# A nanobody against the sulfurtransferase TusB

The target is TusB, a sulfurtransferase from an unclassified gammaproteobacterium, and the binder is a 121-residue nanobody. Structures and outcomes alike are computed rather than measured, so every statement about binding is a prediction from a modeled interface.

Target sequence: MILHTINKPEKLLSCTELIEDSDLVLLMEDGVYLANDPIPGVVHALSTDVLARGFKILEKQKTKLIDYKEFVGLTCRADKICAWF

Starting nanobody: QVQLVESGGGLVQAGGSLRLSCAASGFDFSDYTMRWYRQAPGKEREWVAAISFSLGPAYYADSVKGRFTISRDNAKNTVYLQMNSLKPEDTAVYYCNVYLRESGGYISAYWGQGTQVTVSA

Modelled complex:
């Protein structure tokens, strides 16, 4: 199980085929603009980065807002971290 | 069947303006983020701009901020790219794009055929 961190929205094209359905995804920094897009895996977004940009995650998108403590939890669960910045 | 059809490209002098359109069909347009990409000869396709399906933001690559404006008309299933202050380095084929979740859960990227923009010095 891989944790993919996505820091830039332009990385979507590069990463989509490499993310498996069981992988964890964390959207952070400008990557949070992807929060309302279809993204493979179990998708999370840092709440502070979403709030800083002033937009909503729509309920039909299953992206979960998490804090930094929960982010640390994801890093502990993953076998490997793949960063897309 | 998903179809994206770009139009509005052409030849323009540096400092000029063009407006691109992308007519979309075959999916519920108002539910999805629409994007513009571009590809210059011999270069990788690069992201230009995106507009969310919500009242959320439009957002842009650094190279076009302040010069390009993306907008959408959900009643016409059309996304637009207003390109102002054009530079020769904006010369590229411009593509409209959407990512959709398919039946079966996987995600597909769909692309139009592209429209050529050429900016002369």
């Amino acid at each position: 199980m891989i944790l993919h961190t996505i820091n830039k929205p332009e990385k979507l094209l590069s990463c989509t085929e490499l993310i498996e359905d069981s992988d964890l995804v964390l959207l952070m920094e400008d990557g949070v603009y992807l929060a309302n897009d279809p993204i493979p895996g179990v998708v999370h977004a840092l709440s502070t980065d979403v709030l800083a940009r002033g937009f909503k995650i729509l309920e039909k998108q299953k992206t979960k807002l998490i804090d930094y403590k929960e982010f640390v939890g994801l890093t502990c669960r993953a076998d490997k971290i793949c960063a897309w910045f | 069947q998903v179809q994206l059809v770009e139009s509005g490209g052409g030849l323009v002098q540096a400092g000029g303006s063009l407006r691109l359109s992308c007519a979309a069909s075959g999916f519920d347009f108002s539910d999805y983020t629409m994007r513009w990409y571009r590809q210059a000869p011999g270069k990788e396709r690069e992201w230009v701009a995106a507009i969310s399906f919500s009242l959320g933001p439009a957002y842009y690559a650094d190279s076009v901020k302040g010069r390009f404006t993306i907008s959408r008309d959900n009643a016409k299933n059309t996304v637009y790219l207003q390109m102002n202050s054009l530079k020769p380095e904006d010369t590229a084929v411009y593509y409209c794009n959407v990512y959709l979740r398919e039946s079966g859960g996987y995600i597909s990227a769909y692309w139009g055929q592209g429209t050529q923009v050429t900016v002369s010095a």

The site on the target combines helical residues, including P9, L12, L13, T16 and Y33, with two loop segments, N36 to P40 and G54 to K60. Numbering is sequential along each chain, with no antibody scheme. Each round mutates the parent sequence, meaning the best design so far.

## CDR3 and the target's P38 loop

Round 1 combines Y32S in CDR1 with R101V and I107Q in CDR3, and the predicted result is a large loss in affinity. In the parent, binder Y32 rests on target P38, R101 hydrogen-bonds to the backbone of target I39, and I107 covers target T16 and P38 to P40. The variant cannot be placed reliably. Losing nonpolar cover and a hydrogen-bond donor could both matter, but the effects cannot be separated.

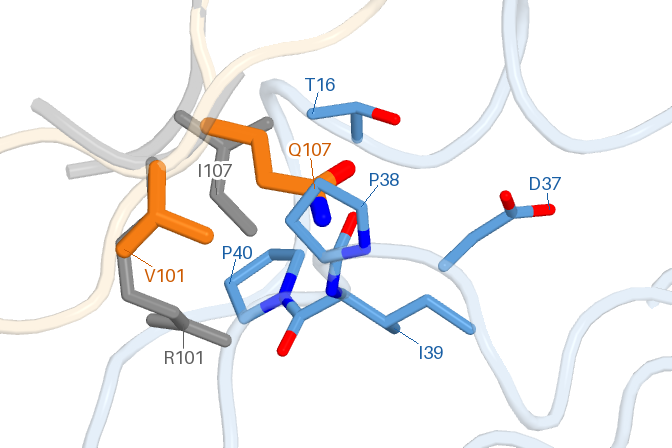
I107Q and R101V laid onto the parent's pose near target T16 and D37 to P40, with old side chains gray, new ones orange and target residues blue. These views use one predicted model apiece and draw its polar contacts as dashes; the description keeps to bonds found in a majority of the models.

## CDR2 and the target's Y33

With Y59S in place in round 2, the binder is predicted to underperform the parent sequence. This CDR2 tyrosine lies against target P9 and Y33 and hydrogen-bonds to the Y33 backbone. Serine keeps a hydroxyl but probably lacks the reach and surface for either job, and no dependable pose emerges.

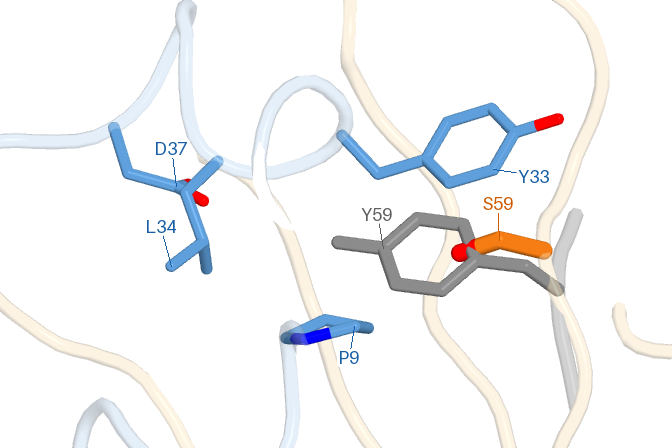
Y59S beside target P9, Y33, L34 and D37.

## Around the target's L12, T16 and D37

With F53D and Y99R in round 3, predicted binding comes out stronger, and both mutations are carried forward. In CDR2, F53 touches target N36, L58 and K60, whereas aspartate keeps only L58. In CDR3, Y99 simply leans on target L12. Arginine preserves that contact and adds hydrogen bonds to target T16 and the P38 backbone, plus a salt bridge to target D37, while binder T33 lets go of D37. Arginine seems suited to this mixed surface, with a hydrocarbon stem for the leucine and a charged tip for the oxygens.

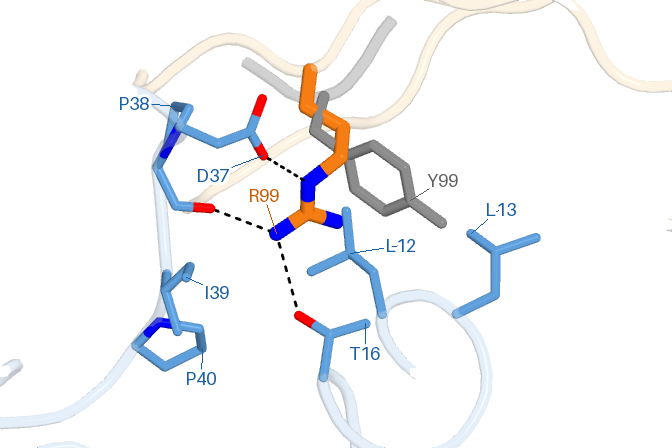
Y99R among target L12, L13, T16 and D37 to P40.

Under R99Y in round 4, modeled affinity moves sharply downward. The reversion removes the arginine's polar network and leaves no trustworthy pose. Because D53 remains, this suggests that the previous gain depends on R99.

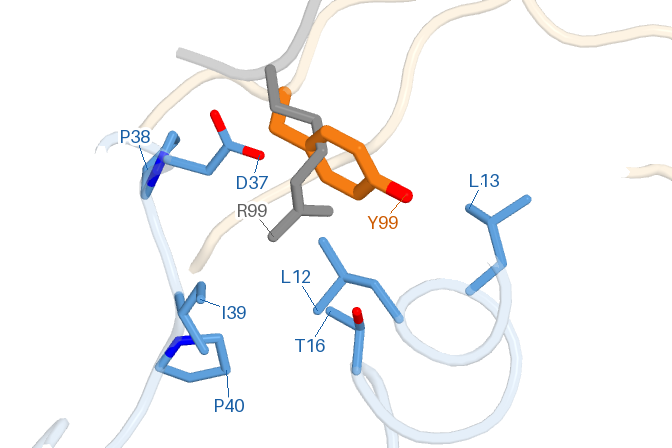
R99Y beside target L12, T16, D37 and P38.

For the D28T, P57R and R99Y variant of round 5, predicted affinity falls steeply. Binder D28 in CDR1 has no stable partner, while P57 in CDR2 sits against target Y33 and F55. The pose is unresolved, and since R99Y alone has a similar effect, little can be learned about the other two mutations.

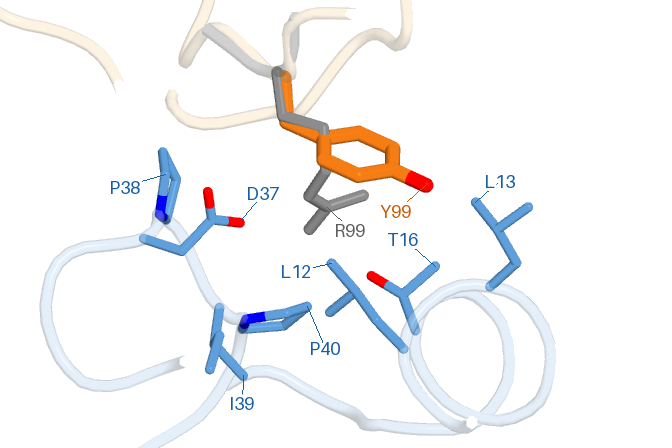
R99Y laid onto the parent's pose near target L12, T16, D37 and P38.

Round 6 pairs D28T with R99Y, giving a much weaker predicted binder, again without a reliable pose. Keeping binder P57 evidently does not make up for losing the arginine's bonds to target T16, D37 and P38.

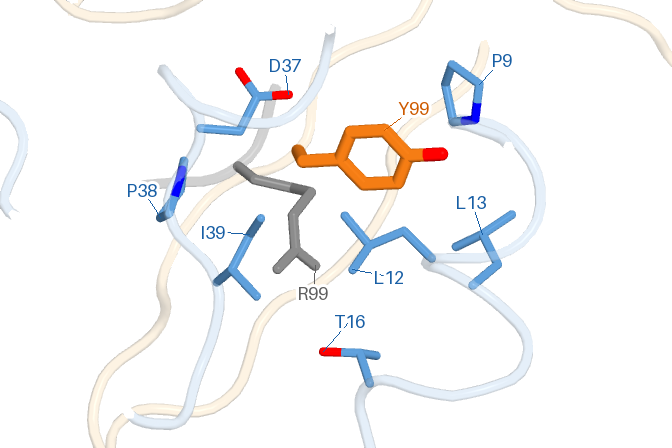
R99Y with target P9, L12, T16, D37 and P38.

Round 7 tries P57I with R99Y, and the likely result is a large loss in affinity. Isoleucine could in principle replace proline against target Y33 and F55, but the model settles on no convincing arrangement. The missing R99 is sufficient explanation.

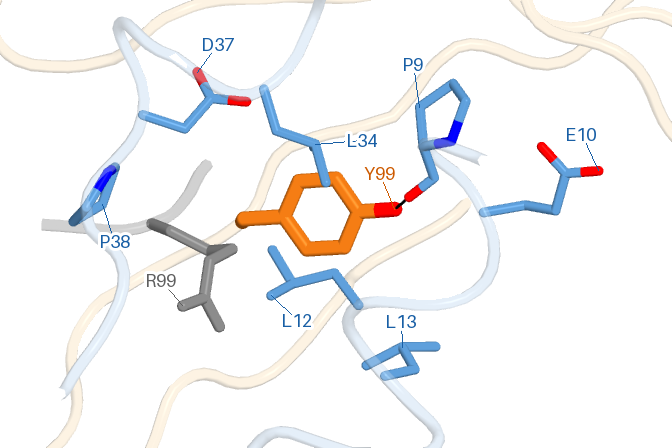
R99Y near target P9, E10, L12, L34 and D37.

With R35K in place in round 8, the binder is predicted to outbind the parent sequence, and the mutation is kept. This CDR1 position forms a salt bridge with target D37 both before and after, so the contacts do not explain the gain. Lysine's smaller head may fit more easily at a site that binder R99 also approaches.

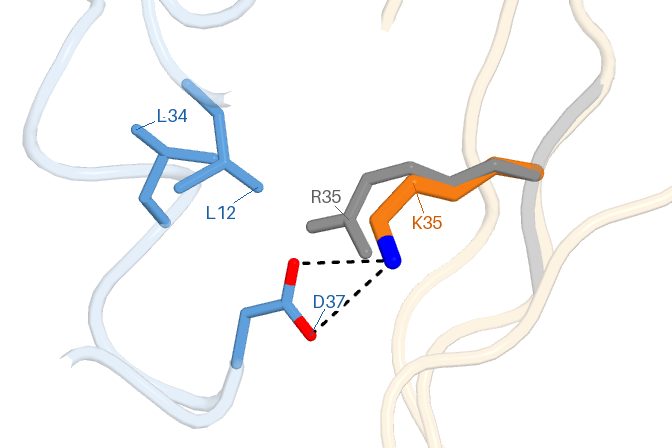
R35K beside target L12, L34 and D37.

With D31G, P57S and R99K in round 9, predicted binding comes out far weaker. Binder D31 in CDR1 holds target K60 through a salt bridge and a backbone hydrogen bond, and glycine cannot form the bridge. Serine offers target Y33 and F55 less nonpolar surface than proline. Lysine keeps the charge of R99 but may not span target T16 and the P38 backbone as arginine does in this parent. No pose is credible, and no single cause can be assigned.

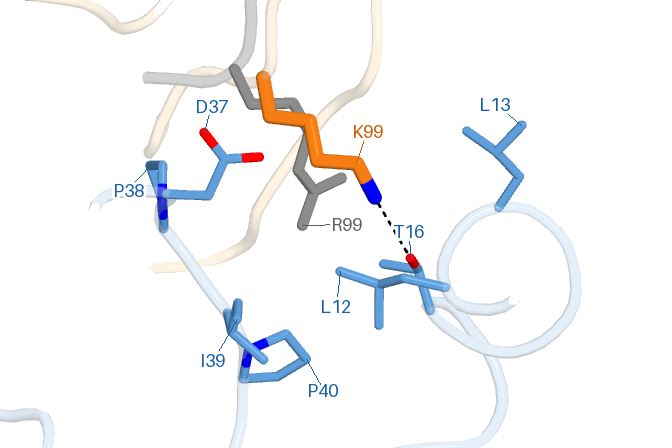
R99K among target L12, T16, D37 and P38.

Under P57F and R99M in round 10, modeled affinity moves downward. Phenylalanine keeps the proline's contacts with target Y33 and F55. Methionine settles against target L13 and P38, giving up L12 and the hydrogen bonds. Those lost bonds are a plausible cause, although P57F may contribute.

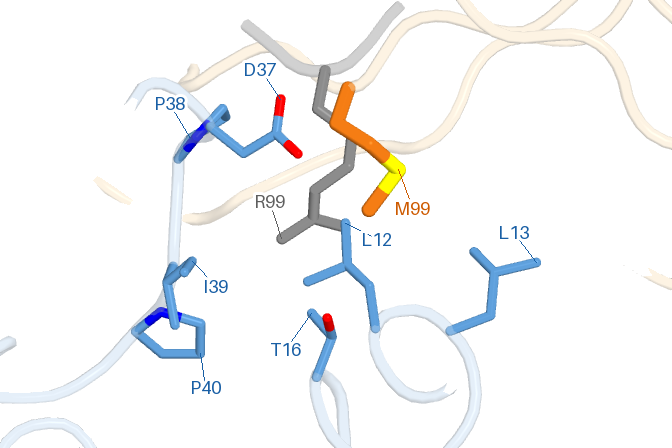
R99M beside target L12, L13, T16 and P38.

For the L55R, Y59M and R99L variant of round 11, predicted affinity falls a long way. In the parent, CDR2 residue L55 touches target L58, and arginine would bring positive charge toward a lysine-bearing loop. Methionine and leucine cannot reproduce the side-chain hydrogen bonds of binder Y59 and R99. Any of these could underlie the uncertain pose.

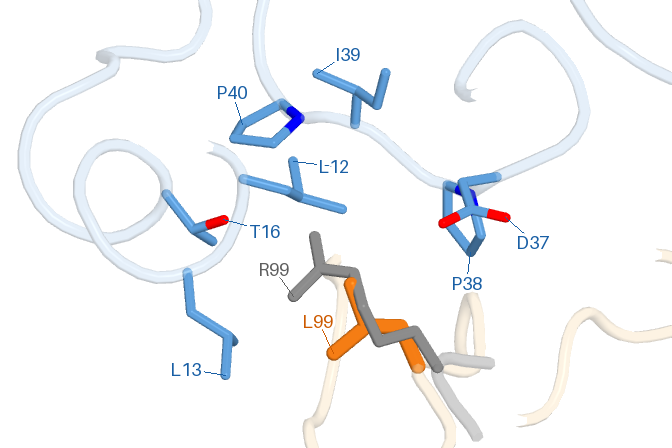
R99L near target L12, L13, T16 and P38.

## The target's N36 and its G54 to K60 loop

Round 12 introduces D53E, P57F and Y106D, making a much weaker predicted binder. The longer glutamate keeps target L58 and also reaches N36. Phenylalanine now meets target G54 and F55, leaving Y33, and CDR3 position 106 has no steady partner in either form. These modest shifts do not account for so large a drop.

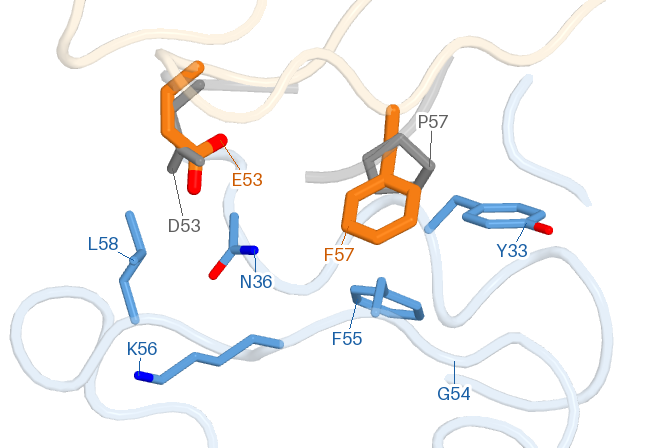
D53E and P57F near target Y33, N36, G54, F55 and L58.

Round 13 tests T33I in CDR1, and the prediction is a loss in affinity. Threonine only grazes target N36 and D37, whereas isoleucine presses against both. More contact need not help: a hydrocarbon side chain may shield these polar groups from water without offering a hydrogen bond in return.

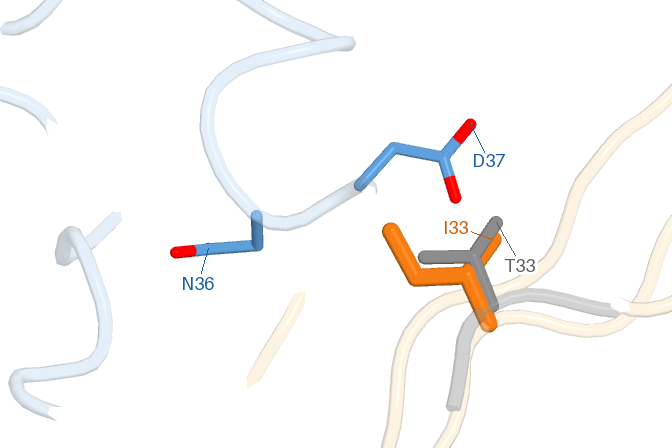
T33I against target N36 and D37.

## Position 99 and the target's T16

With R99Y in place in round 14, now alongside K35, the binder is predicted to fall far short of the parent sequence. Tyrosine contacts target L12, T16 and P38 but makes neither of the arginine's hydrogen bonds. Binder Y32 regains target P38, and binder T33 again touches and hydrogen-bonds to target D37, yet these do not compensate. Filling the space at position 99 appears insufficient without the arginine's charge and donors.

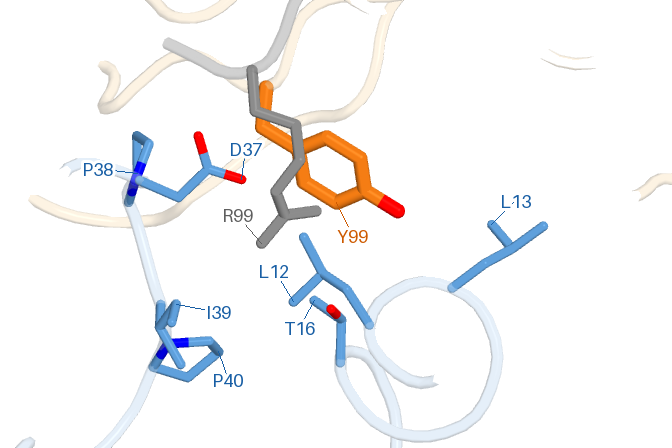
R99Y among target L12, T16, D37 and P38.

## The edges of the site

With D28T, P57R and R101K in round 15, predicted binding comes out stronger, and all three are carried forward. Position 28 still has no steady partner. R57 leaves the proline's place at target Y33 and F55 to lie along target K56, while K101 trades a hydrogen bond to the target I39 backbone for contact with P38.

The wider interface shifts too. Binder E44 gains a salt bridge to target K11, binder K35 nestles against target D37, and binder Y37 takes over from W47 at target E10. Binder D31 loses its salt bridge to target K60, and binder D53 leaves target L58. The gain may reflect this resettling and cannot be credited to one mutation. D28T and P57R also appear in round 5, where R99Y probably masks any benefit.

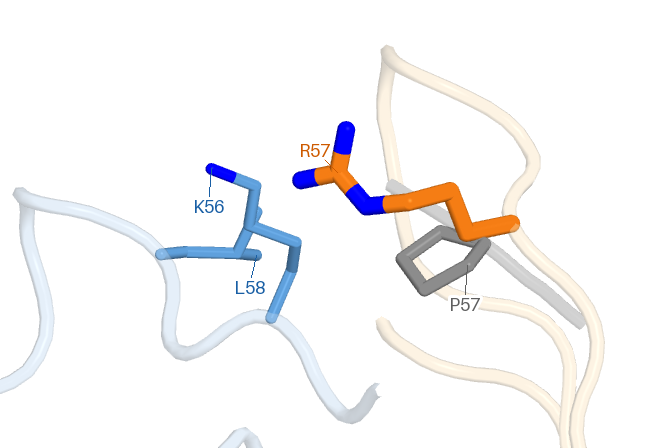
P57R beside target K56 and L58, with the old binder laid onto the new pose.

Under L55N, R57I and I107K in round 16, modeled affinity moves far downward, and the pose cannot be established. Binder L55 has no stable contact by now, but R57 lies along target K56 and I107 covers target P38, I39 and P40. A charge on that nonpolar patch is a reasonable suspect, though it is not tested alone.

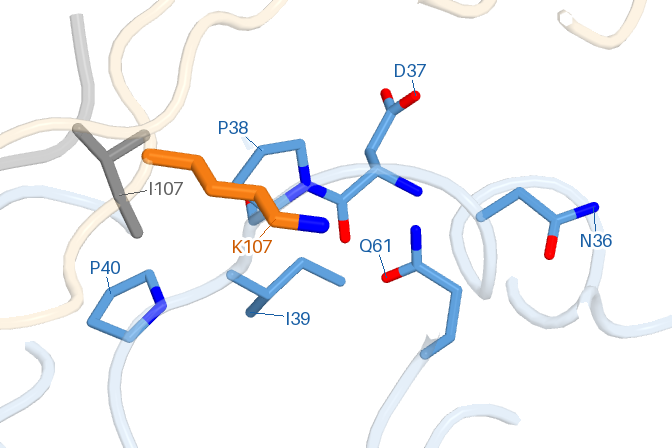
I107K laid onto the parent's pose near target P38, I39 and P40.

## The assembled interface

The best design is the one from round 15, carrying D28T, R35K, F53D, P57R, Y99R and R101K. Its interface is modeled with confidence, and it is predicted to bind far better than the starting nanobody.

Final nanobody: QVQLVESGGGLVQAGGSLRLSCAASGFTFSDYTMKWYRQAPGKEREWVAAISDSLGRAYYADSVKGRFTISRDNAKNTVYLQMNSLKPEDTAVYYCNVRLKESGGYISAYWGQGTQVTVSA

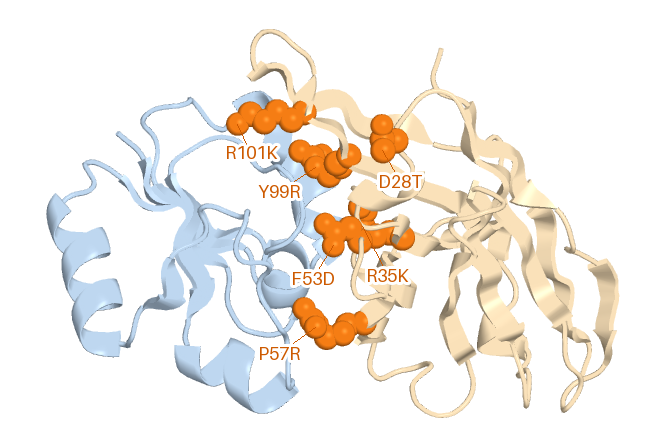
The whole final complex, with the target pale blue, the binder pale orange and side chains that differ from the start as orange spheres.

The predictions favor arginine at binder position 99 above all, lying along target L12, D37 and P38 and hydrogen-bonding to T16 and the P38 backbone. Every variant that replaces it fares worse, although only tyrosine is tested alone. They also favor lysine over arginine at position 35, paired with target D37, and tyrosine over serine at 59, which in the final model covers target Y33 and F55 and bonds to the K56 backbone.

Support is less direct for a nonpolar residue at 107 over target P38 to P40, aspartate at 53 to pair with target K60, and the combination of T28, R57 and K101. The binder's framework completes the modeled interface, with W47 on target P9 and Y33, R45 and W111 on target L13, and E44 paired with target K11. Binder D62 lies near the like-charged target D30, an untested liability.

On these predictions, a designer should avoid trading the polar bonds of position 99 for bulk, shrinking position 59, or crowding target N36 and D37 with a hydrophobic residue at 33, and should be wary of polar or charged residues at 107.